# Changing an antibody Fv against ComFB

The binder covers a largely helical face of the bacterial competence protein ComFB, where charged and hydrophobic side chains lie close together, along with neighboring loops. All structures and binding effects described here are computed predictions, not measurements.

Target: MQLYNVMERVVKEALDDVMKINDSFCKCQECQVDIMAIALNQLPPKYVGTRKGEVYSKLNTLSNQFNSDAYREITKAIEVVKNKPHHETTPS

Starting Fv: VH: QVQLVQSGAEVKKPGSSVKVSCKASGYDFEIYPSHWVRQAPGQGLEWIGYILVVFGETEYNQNFKDKATITADESTNTAYMELSSLRSEDTAFYFCARLSLIVAYWGQGTTVTVSS VL: DIQLTQSPSSLSASVGDRVTMSCKSSQSLLDSDSGIDLFAWYQQKPGKAPKLLIYWDGRRASGVPSRFSGSGSGTDFTLTISSLQPEDIATYYCHQLLELVTFGGGTKLEIK

Co-folded model of the target and the binder:
Amino acid sequence: MQLYNVMERVVKEALDDVMKINDSFCKCQECQVDIMAIALNQLPPKYVGTRKGEVYSKLNTLSNQFNSDAYREITKAIEVVKNKPHHETTPS
Amino acid sequence: QVQLVQSGAEVKKPGSSVKVSCKASGYDFEIYPSHWVRQAPGQGLEWIGYILVVFGETEYNQNFKDKATITADESTNTAYMELSSLRSEDTAFYFCARLSLIVAYWGQGTTVTVSS
Amino acid sequence: DIQLTQSPSSLSASVGDRVTMSCKSSQSLLDSDSGIDLFAWYQQKPGKAPKLLIYWDGRRASGVPSRFSGSGSGTDFTLTISSLQPEDIATYYCHQLLELVTFGGGTKLEIK
């Protein structure tokens, strides 16, 4: 009995991927949450119901694109968080 | 750790079919497309298609629409690619992959040999 | 349909040489909103799966030596190896994810 936005899982995994290869930003939990929030607010939601693998909404474009969209929005969100941190910036 | 583990090598006769498996672990299988790519001996990489489980979506390279069928079993995090009506030109390495713009994870490859 | 054309198809060079190879796309791969090209370079050694080398605006993937660099944007992309090493013998592929998936035909790099 869970309704969820698939993009939350997509953005989290995409951020994990970015953190493996990019050391230019703070990776603390607070910065991760800020990055994901900014990215998610720029992405169309993809809600899924209780039965995984079923799509209850019409798809107008190929779904391969939504992963690329997540990486793009995360990249932009990282720059926002780097320039306006809620705490001290990452160590040099 | 992301891993893609493919089934073993296959030797097949012309006209038969083969089904290659790709078991995924270490990432969310249902939300990332599972891609299939082939490489004939001495040739480049050819994209075959993908399956995206969360939306029940498959997409194919036009050249493979009548050759390949891609499926998945979400309960085992396994993608499958079946090749039908095998011919000698289908002899190749077949890879499964999770492809993205900044990371790529590839299976070890499966050799399919089609010989009379 | 997006076509990727790589040149040259094969290349022979000596250890220490500067090596360049190119990839041209039939369509722009630049996402103007983010300034990122939806493009990457792969390295493949014989009998191995391809490895990601260079992505986006020329960033190196994890563990890729600094002698590898990528340049270009939109439709024209270049991979450069500043000082060729023996372990760089491989075939290099360009790759796009803007619409479906396309690989270039590859550039096979050999040492004289």
């Amino acid at each position: 009995m869970q309704l969820y936005n698939v993009m939350e899982r997509v953005v989290k995994e995409a951020l994990d991927d970015v953190m493996k290869i990019n050391d230019s930003f703070c990776k603390c939990q607070e910065c991760q949450v800020d990055i994901m929030a900014i990215a998610l607010n720029q992405l169309p939601p993809k809600y899924v119901g209780t039965r995984k693998g079923e799509v209850y909404s019409k798809l107008n474009t190929l779904s391969n694109q939504f992963n690329s969209d997540a990486y793009r929005e995360i990249t932009k969100a990282i720059e926002v968080v780097k320039n306006k941190p809620h705490h001290e910036t990452t160590p040099s | 750790q992301v891993q893609l583990v493919q089934s073993g090598a296959e030797v097949k006769k012309p006209g038969s079919s083969v089904k290659v498996s790709c078991k995924a672990s270490g990432y969310d299988f249902e939300i990332y497309p599972s891609h299939w790519v082939r490489q004939a001996p001495g040739q480049g990489l050819e994209w075959i298609g993908y399956i995206l489980v969360v939306f029940g979506e498959t997409e194919y390279n036009q050249n493979f629409k009548d050759k390949a069928t891609i499926t998945a079993d979400e309960s085992t995090n396994t993608a499958y690619m079946e090749l039908s009506s095998l011919r000698s030109e289908d002899t190749a390495f077949y890879f499964c992959a999770r492809l993205s713009l900044i990371v790529a994870y590839w299976g070890q490859g499966t050799t399919v040999t089609v010989s009379s | 349909d997006i076509q990727l054309t790589q040149s040259p198809s094969s290349l022979s060079a000596s250890v220490g040489d500067r090596v360049t190879m190119s990839c041209k796309s039939s369509q722009s791969l630049l996402d103007s909103d983010s300034g990122i090209d939806l493009f990457a370079w792969y390295q493949q050694k014989p009998g191995k799966a391809p490895k990601l080398l260079i992505y986006w605006d020329g960033r190196r993937a994890s563990g890729v030596p600094s002698r590898f660099s990528g340049s270009g944007s939109g439709t024209d992309f270049t991979l450069t190896i500043s000082s060729l090493q023996p372990e760089d013998i491989a075939t290099y592929y360009c790759h796009q994810l803007l619409e479906l998936v396309t690989f270039g035909g590859g550039t096979k790099l050999e040492i004289k």

H: and L: mark the binder's heavy and light chains, each numbered sequentially; unprefixed residues belong to the target. Each mutant is built on the template, the best design so far, and compared with it.

## L:L38→D

L:L38, in CDR-L1, has no steady target contact. The prediction for L:L38→D is enhanced binding, and this mutant becomes the template. The aspartate forms a salt bridge with R72 and a hydrogen bond with Q65, probably turning an idle hydrophobic position into a useful polar one.

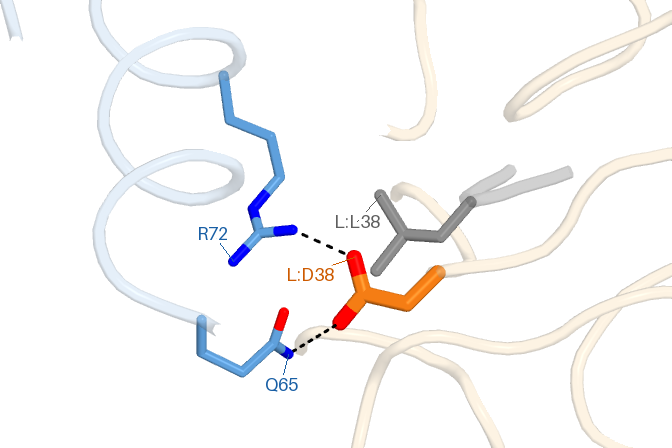
L:L38→D beside Q65 and R72, with the old side chain gray, the new one orange and target residues blue. Throughout, dashed lines are the polar contacts of just the one model drawn; a bond that most other predictions lack is treated as absent in the text.

## H:E57→T, L:D31→N, L:I36→L and L:L98→Y

H:E57 grazes K58 and L62. L:D31 forms a salt bridge with R72, which L:I36 also touches, and L:L98 makes a backbone hydrogen bond with Q65.

This mutant is predicted to engage the target about as tightly as the template, which stays. The salt bridge and backbone bond disappear, and H:T57 finds no steady partner. L:N31 and L:L36 still rest against R72, perhaps softening the losses.

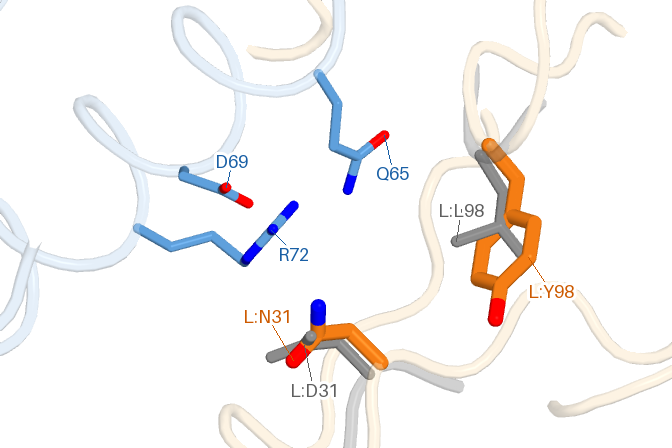
L:D31→N and L:L98→Y with Q65, D69 and R72.

## H:F55→Y and L:Y55→R

H:F55, in CDR-H2, lies against K46, V48, S57, L62 and F66, while framework residue L:Y55 brushes I21. With these changes, the predicted interaction is undermined, and neither is kept.

H:Y55 loses K46, L:R55 meets I21, and the backbone bond from H:I31 to N67 disappears. Both changes bring more polar groups to hydrophobic surfaces, so either could be responsible.

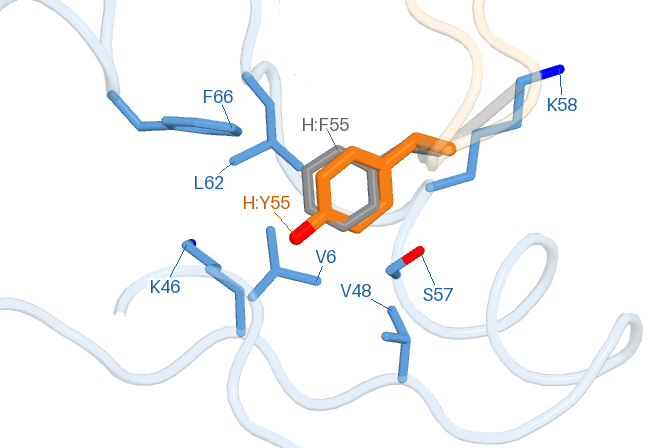
H:F55→Y among V6, K46, V48, S57, K58, L62 and F66.

## H:Y27→F

H:Y27, in CDR-H1, only skims E13. Removing its hydroxyl is predicted to do essentially nothing to binding, and the template stands. Phenylalanine makes the same marginal contact, suggesting that the hydroxyl contributes little.

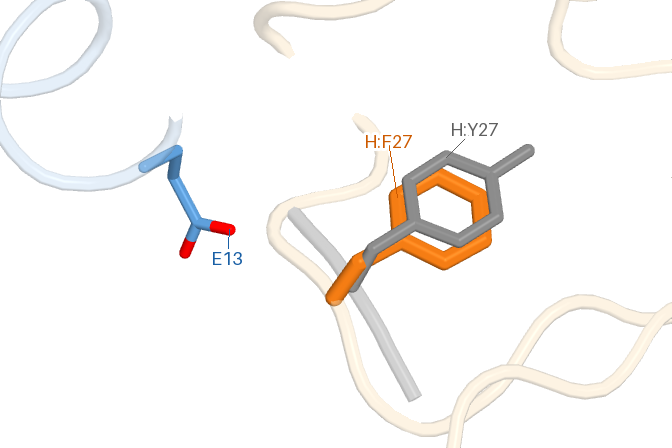
H:Y27→F near E13.

## H:I31→V and H:I102→P

H:I31 sits against R9, V10 and E13, with a backbone bond to N67. H:I102, in CDR-H3, leans on Y71.

The mutant is expected to bind about as tightly as the template and is not adopted. Valine loses E13 but keeps the rest, and proline still reaches Y71. Smaller nonpolar residues apparently suffice here.

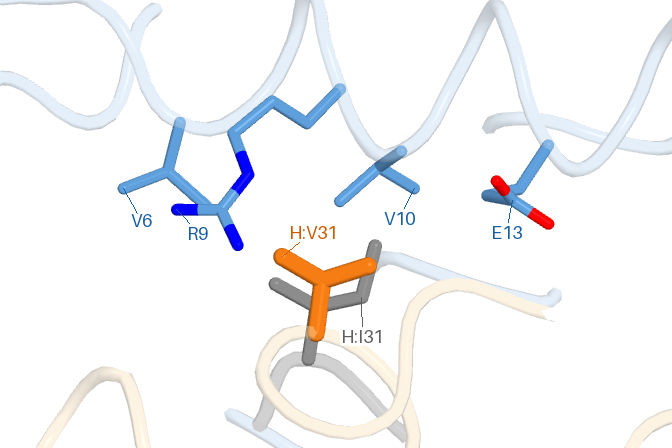
H:I31→V with V6, R9, V10 and E13.

## H:Y32→F and L:S34→Y

H:Y32 contacts E13 and N67, whereas L:S34, in CDR-L1, scarcely reaches R72 and K76. With this pair, the modelled interaction is reinforced, and both enter the template.

H:F32 retains the old ring's partners. L:Y34 spreads across D69, R72 and E73 and hydrogen-bonds to E73. That added surface is a plausible source of the gain, although neither change is tested alone.

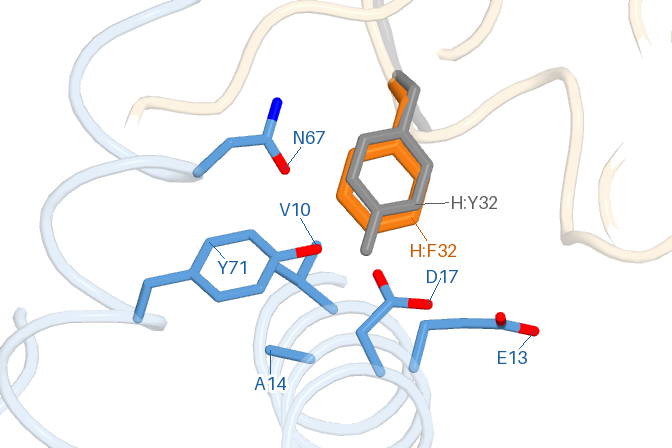
H:Y32→F with V10, E13, A14, D17, N67 and Y71.

## H:I31→D and H:L52→M

H:I31 now covers V6, R9 and V10 and keeps its bond to N67. H:L52, in CDR-H2, touches S63 and F66. The prediction for this pair is greatly reduced binding, so the template remains.

No reliable binding arrangement emerges, leaving no new contacts to inspect. Burying aspartate against the valines could be costly, but the methionine cannot be ruled out.

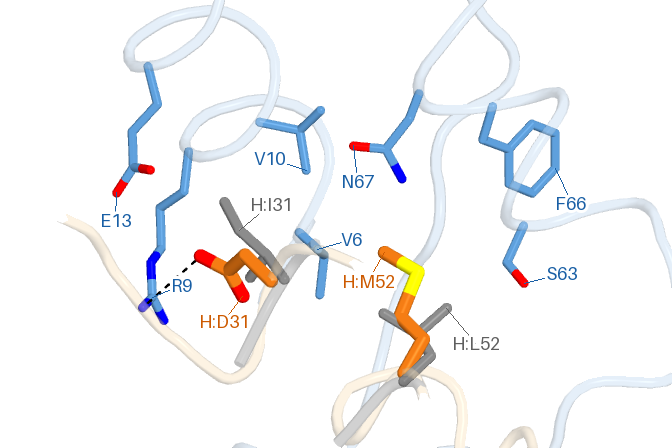
H:I31→D and H:L52→M with V6, R9, V10, E13, S63, F66 and N67.

## H:D28→Q, H:S100→I, H:I102→F and L:L98→H

H:D28, in CDR-H1, pairs with R9 and makes a backbone bond to E13, whose negative charge lies near its own. H:S100 and H:I102 touch Y71, and the L:L98 backbone bonds to Q65.

This mutant is predicted to hold the target about as tightly as the template, which is retained. Glutamine trades the salt bridge for a further hydrogen bond to E13 and removes the repulsion. H:I100 stays on Y71, H:F102 extends to V18 and I21, and L:H98 keeps the backbone bond. Gains and losses may cancel.

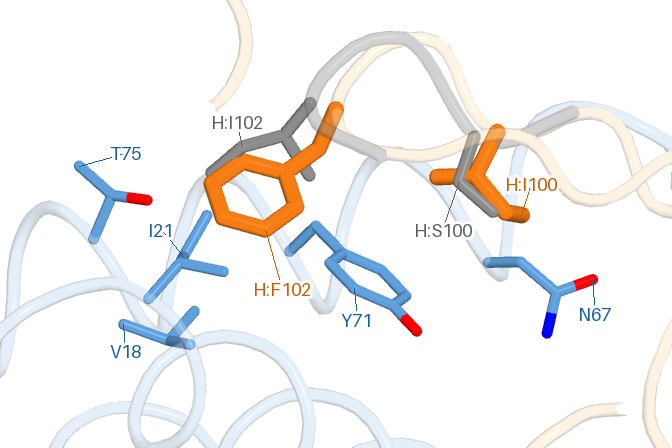
H:I102→F and H:S100→I with V18, I21, N67, Y71 and T75.

## H:D28→E and H:S100→A

H:D28 again starts between R9 and E13, and H:S100 against Y71. Owing to these changes, the predicted interaction is strengthened, and both are carried forward.

The longer glutamate keeps the salt bridge and backbone bond while packing against R9, though it remains near the charge of E13. Alanine preserves the Y71 contact. Extra reach or a less polar neighbor for that ring could explain the gain.

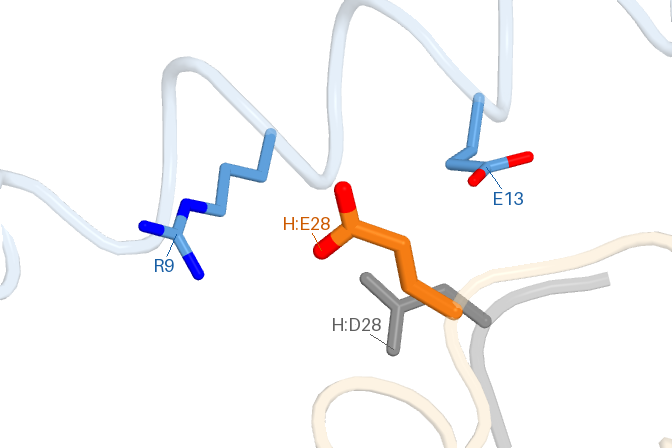
H:D28→E with R9 and E13.

## L:D31→N and L:V101→Q

L:D31 pairs with R72 near the like-charged D69; L:V101, in CDR-L3, has no steady partner. The prediction is reduced binding, and the template is kept.

Asparagine only grazes R72, glutamine finds no partner, and L:W56 loses Y71. The missing salt bridge may matter, but L:D31→N appeared earlier in a neutral mutant, so the setting or L:V101→Q may be responsible.

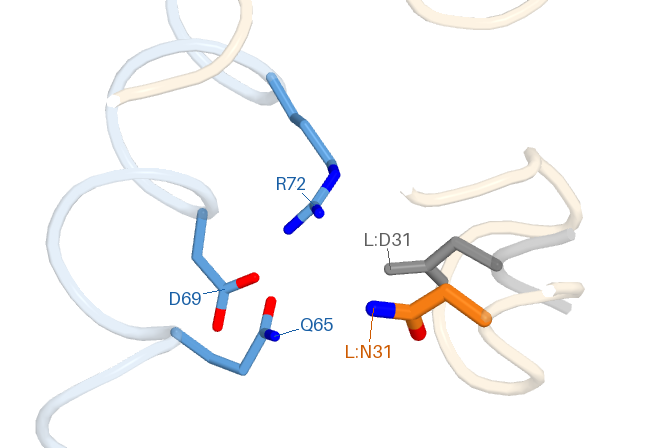
L:D31→N with Q65, D69 and R72.

## H:P33→I, H:L101→P, H:I102→P and L:D33→K

H:P33 lightly touches N67, H:L101 brushes R72, and H:I102 rests on I21 and Y71. L:D33 has no steady contact. The binder bearing these changes is predicted to engage the target more tightly and becomes the template.

H:I33 contacts N64 and makes a backbone bond to N67; unlike proline, it has an amide hydrogen to offer. L:K33 forms a salt bridge with E73 and bonds to the Q42 backbone. H:P101 grazes Y71, while H:P102 keeps its predecessor's partners. The new polar contacts are likely contributors, though no change is isolated.

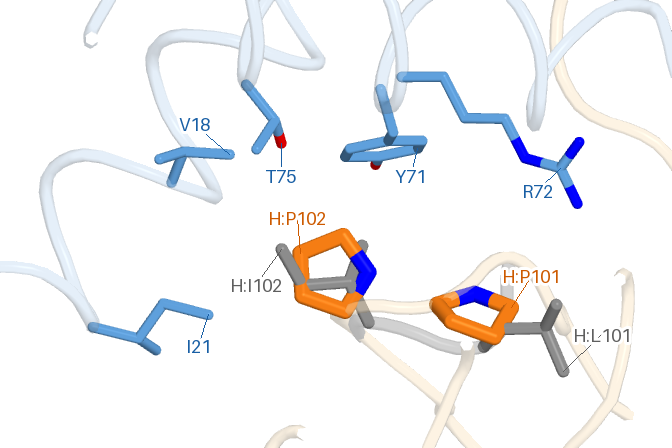
H:I102→P and H:L101→P with V18, I21, Y71, R72 and T75.

## H:R98→M and L:L97→N

H:R98, in CDR-H3, forms a salt bridge with D17 and a hydrogen bond with Y71. The L:L97 backbone, in CDR-L3, bonds to N64 and Q65. With these changes, the modelled interaction is severely undermined, and both are dropped.

Methionine merely brushes N67 and Y71, while L:N97 exchanges the N64 bond for one to S68. The H:E28 salt bridge also disappears. Losing the charged partner of D17 may unsettle the wider interface.

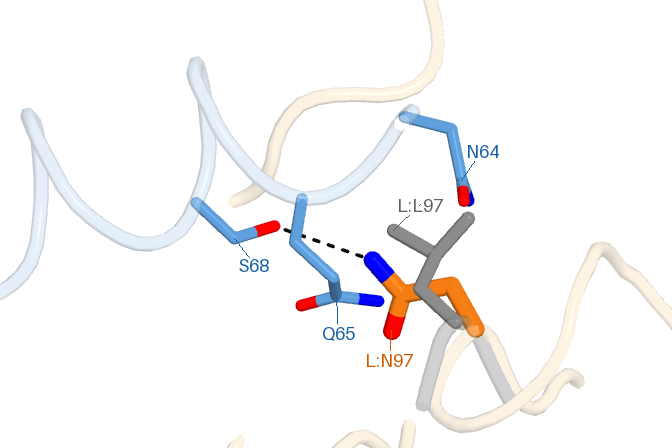
L:L97→N with N64, Q65 and S68.

## H:R98→Q

Here only H:R98, the partner of D17 and Y71, changes. The prediction is sharply reduced binding, so arginine stays.

Glutamine loses both partners and just reaches N67, while H:I31 loses V6 and N67. Polarity alone seems insufficient: this position probably needs arginine's charge and length, which could also explain the methionine result.

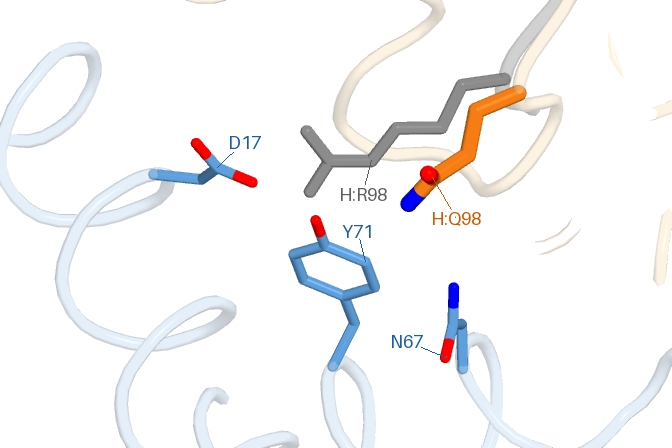
H:R98→Q with D17, N67 and Y71.

## H:Y50→F, H:V54→S, H:R98→G and L:S62→F

In CDR-H2, H:Y50 bonds to the N64 backbone and H:V54 touches V6. H:R98 holds D17 and Y71, and L:S62 contacts I21.

This mutant is predicted to bind far less tightly than the template and is set aside. H:F50 touches N64 without the bond, L:F62 stays on I21, and H:S54 and H:G98 have no steady contacts. Given the glutamine result, removing arginine could account for much of the loss.

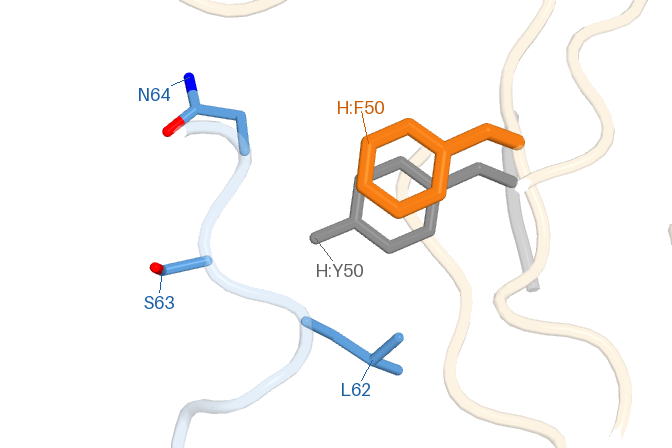
H:Y50→F with L62, S63 and N64.

## H:F32→Y and H:Y50→F

H:F32 lies against E13, N67 and Y71, and H:Y50 bonds to the N64 backbone. With the ring types exchanged, the predicted interaction is weakened, and the template stays.

H:Y32 gains a hydrogen bond to Y71, but H:F50 loses the one to N64, and H:E28 loses its backbone bond to E13. The new bond apparently does not compensate, though the two changes cannot be separated.

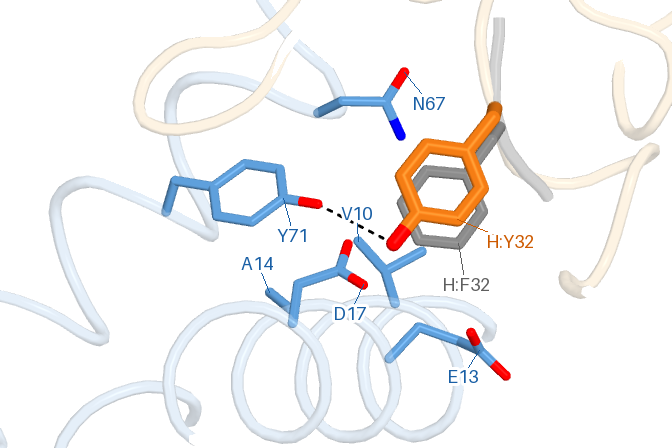
H:F32→Y with V10, E13, A14, D17, N67 and Y71.

## The resulting design

The best design carries H:D28→E, H:Y32→F, H:P33→I, H:S100→A, H:L101→P, H:I102→P, L:D33→K, L:S34→Y and L:L38→D. It is predicted to bind far better than the starting Fv, with a confidently modelled interface.

Final Fv: VH: QVQLVQSGAEVKKPGSSVKVSCKASGYEFEIFISHWVRQAPGQGLEWIGYILVVFGETEYNQNFKDKATITADESTNTAYMELSSLRSEDTAFYFCARLAPPVAYWGQGTTVTVSS VL: DIQLTQSPSSLSASVGDRVTMSCKSSQSLLDSKYGIDDFAWYQQKPGKAPKLLIYWDGRRASGVPSRFSGSGSGTDFTLTISSLQPEDIATYYCHQLLELVTFGGGTKLEIK

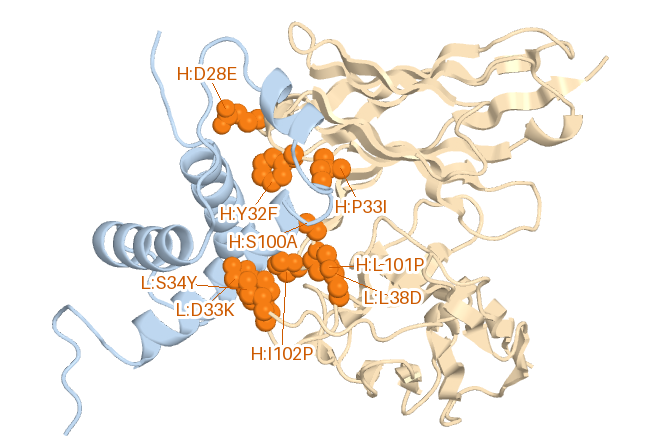
The whole final complex, with the target pale blue, the binder pale orange and side chains that differ from the start as orange spheres.

## What ComFB wants from a binder

The predictions favor well-placed complementary charges. The clearest cases, each tested alone, are arginine at H:98 facing D17 and aspartate at L:38 facing R72. Grouped changes also support glutamate at H:28 for R9, and lysine at L:33 with tyrosine at L:34 for E73.

Between these charges, the favored design places nonpolar side chains: H:I31 over V6 and V10, H:F55 against F66, and H:F32, H:A100 and H:P102 around Y71. The loop from N64 to N67 takes hydrogen bonds from the H:Y50 hydroxyl and the backbones of H:I31, H:I33, L:L97 and L:L98.

Above all, the predictions argue against replacing H:R98. With less certainty, they discourage charge at H:31, more polar residues at H:55 and L:55, and removing the H:Y50 hydroxyl.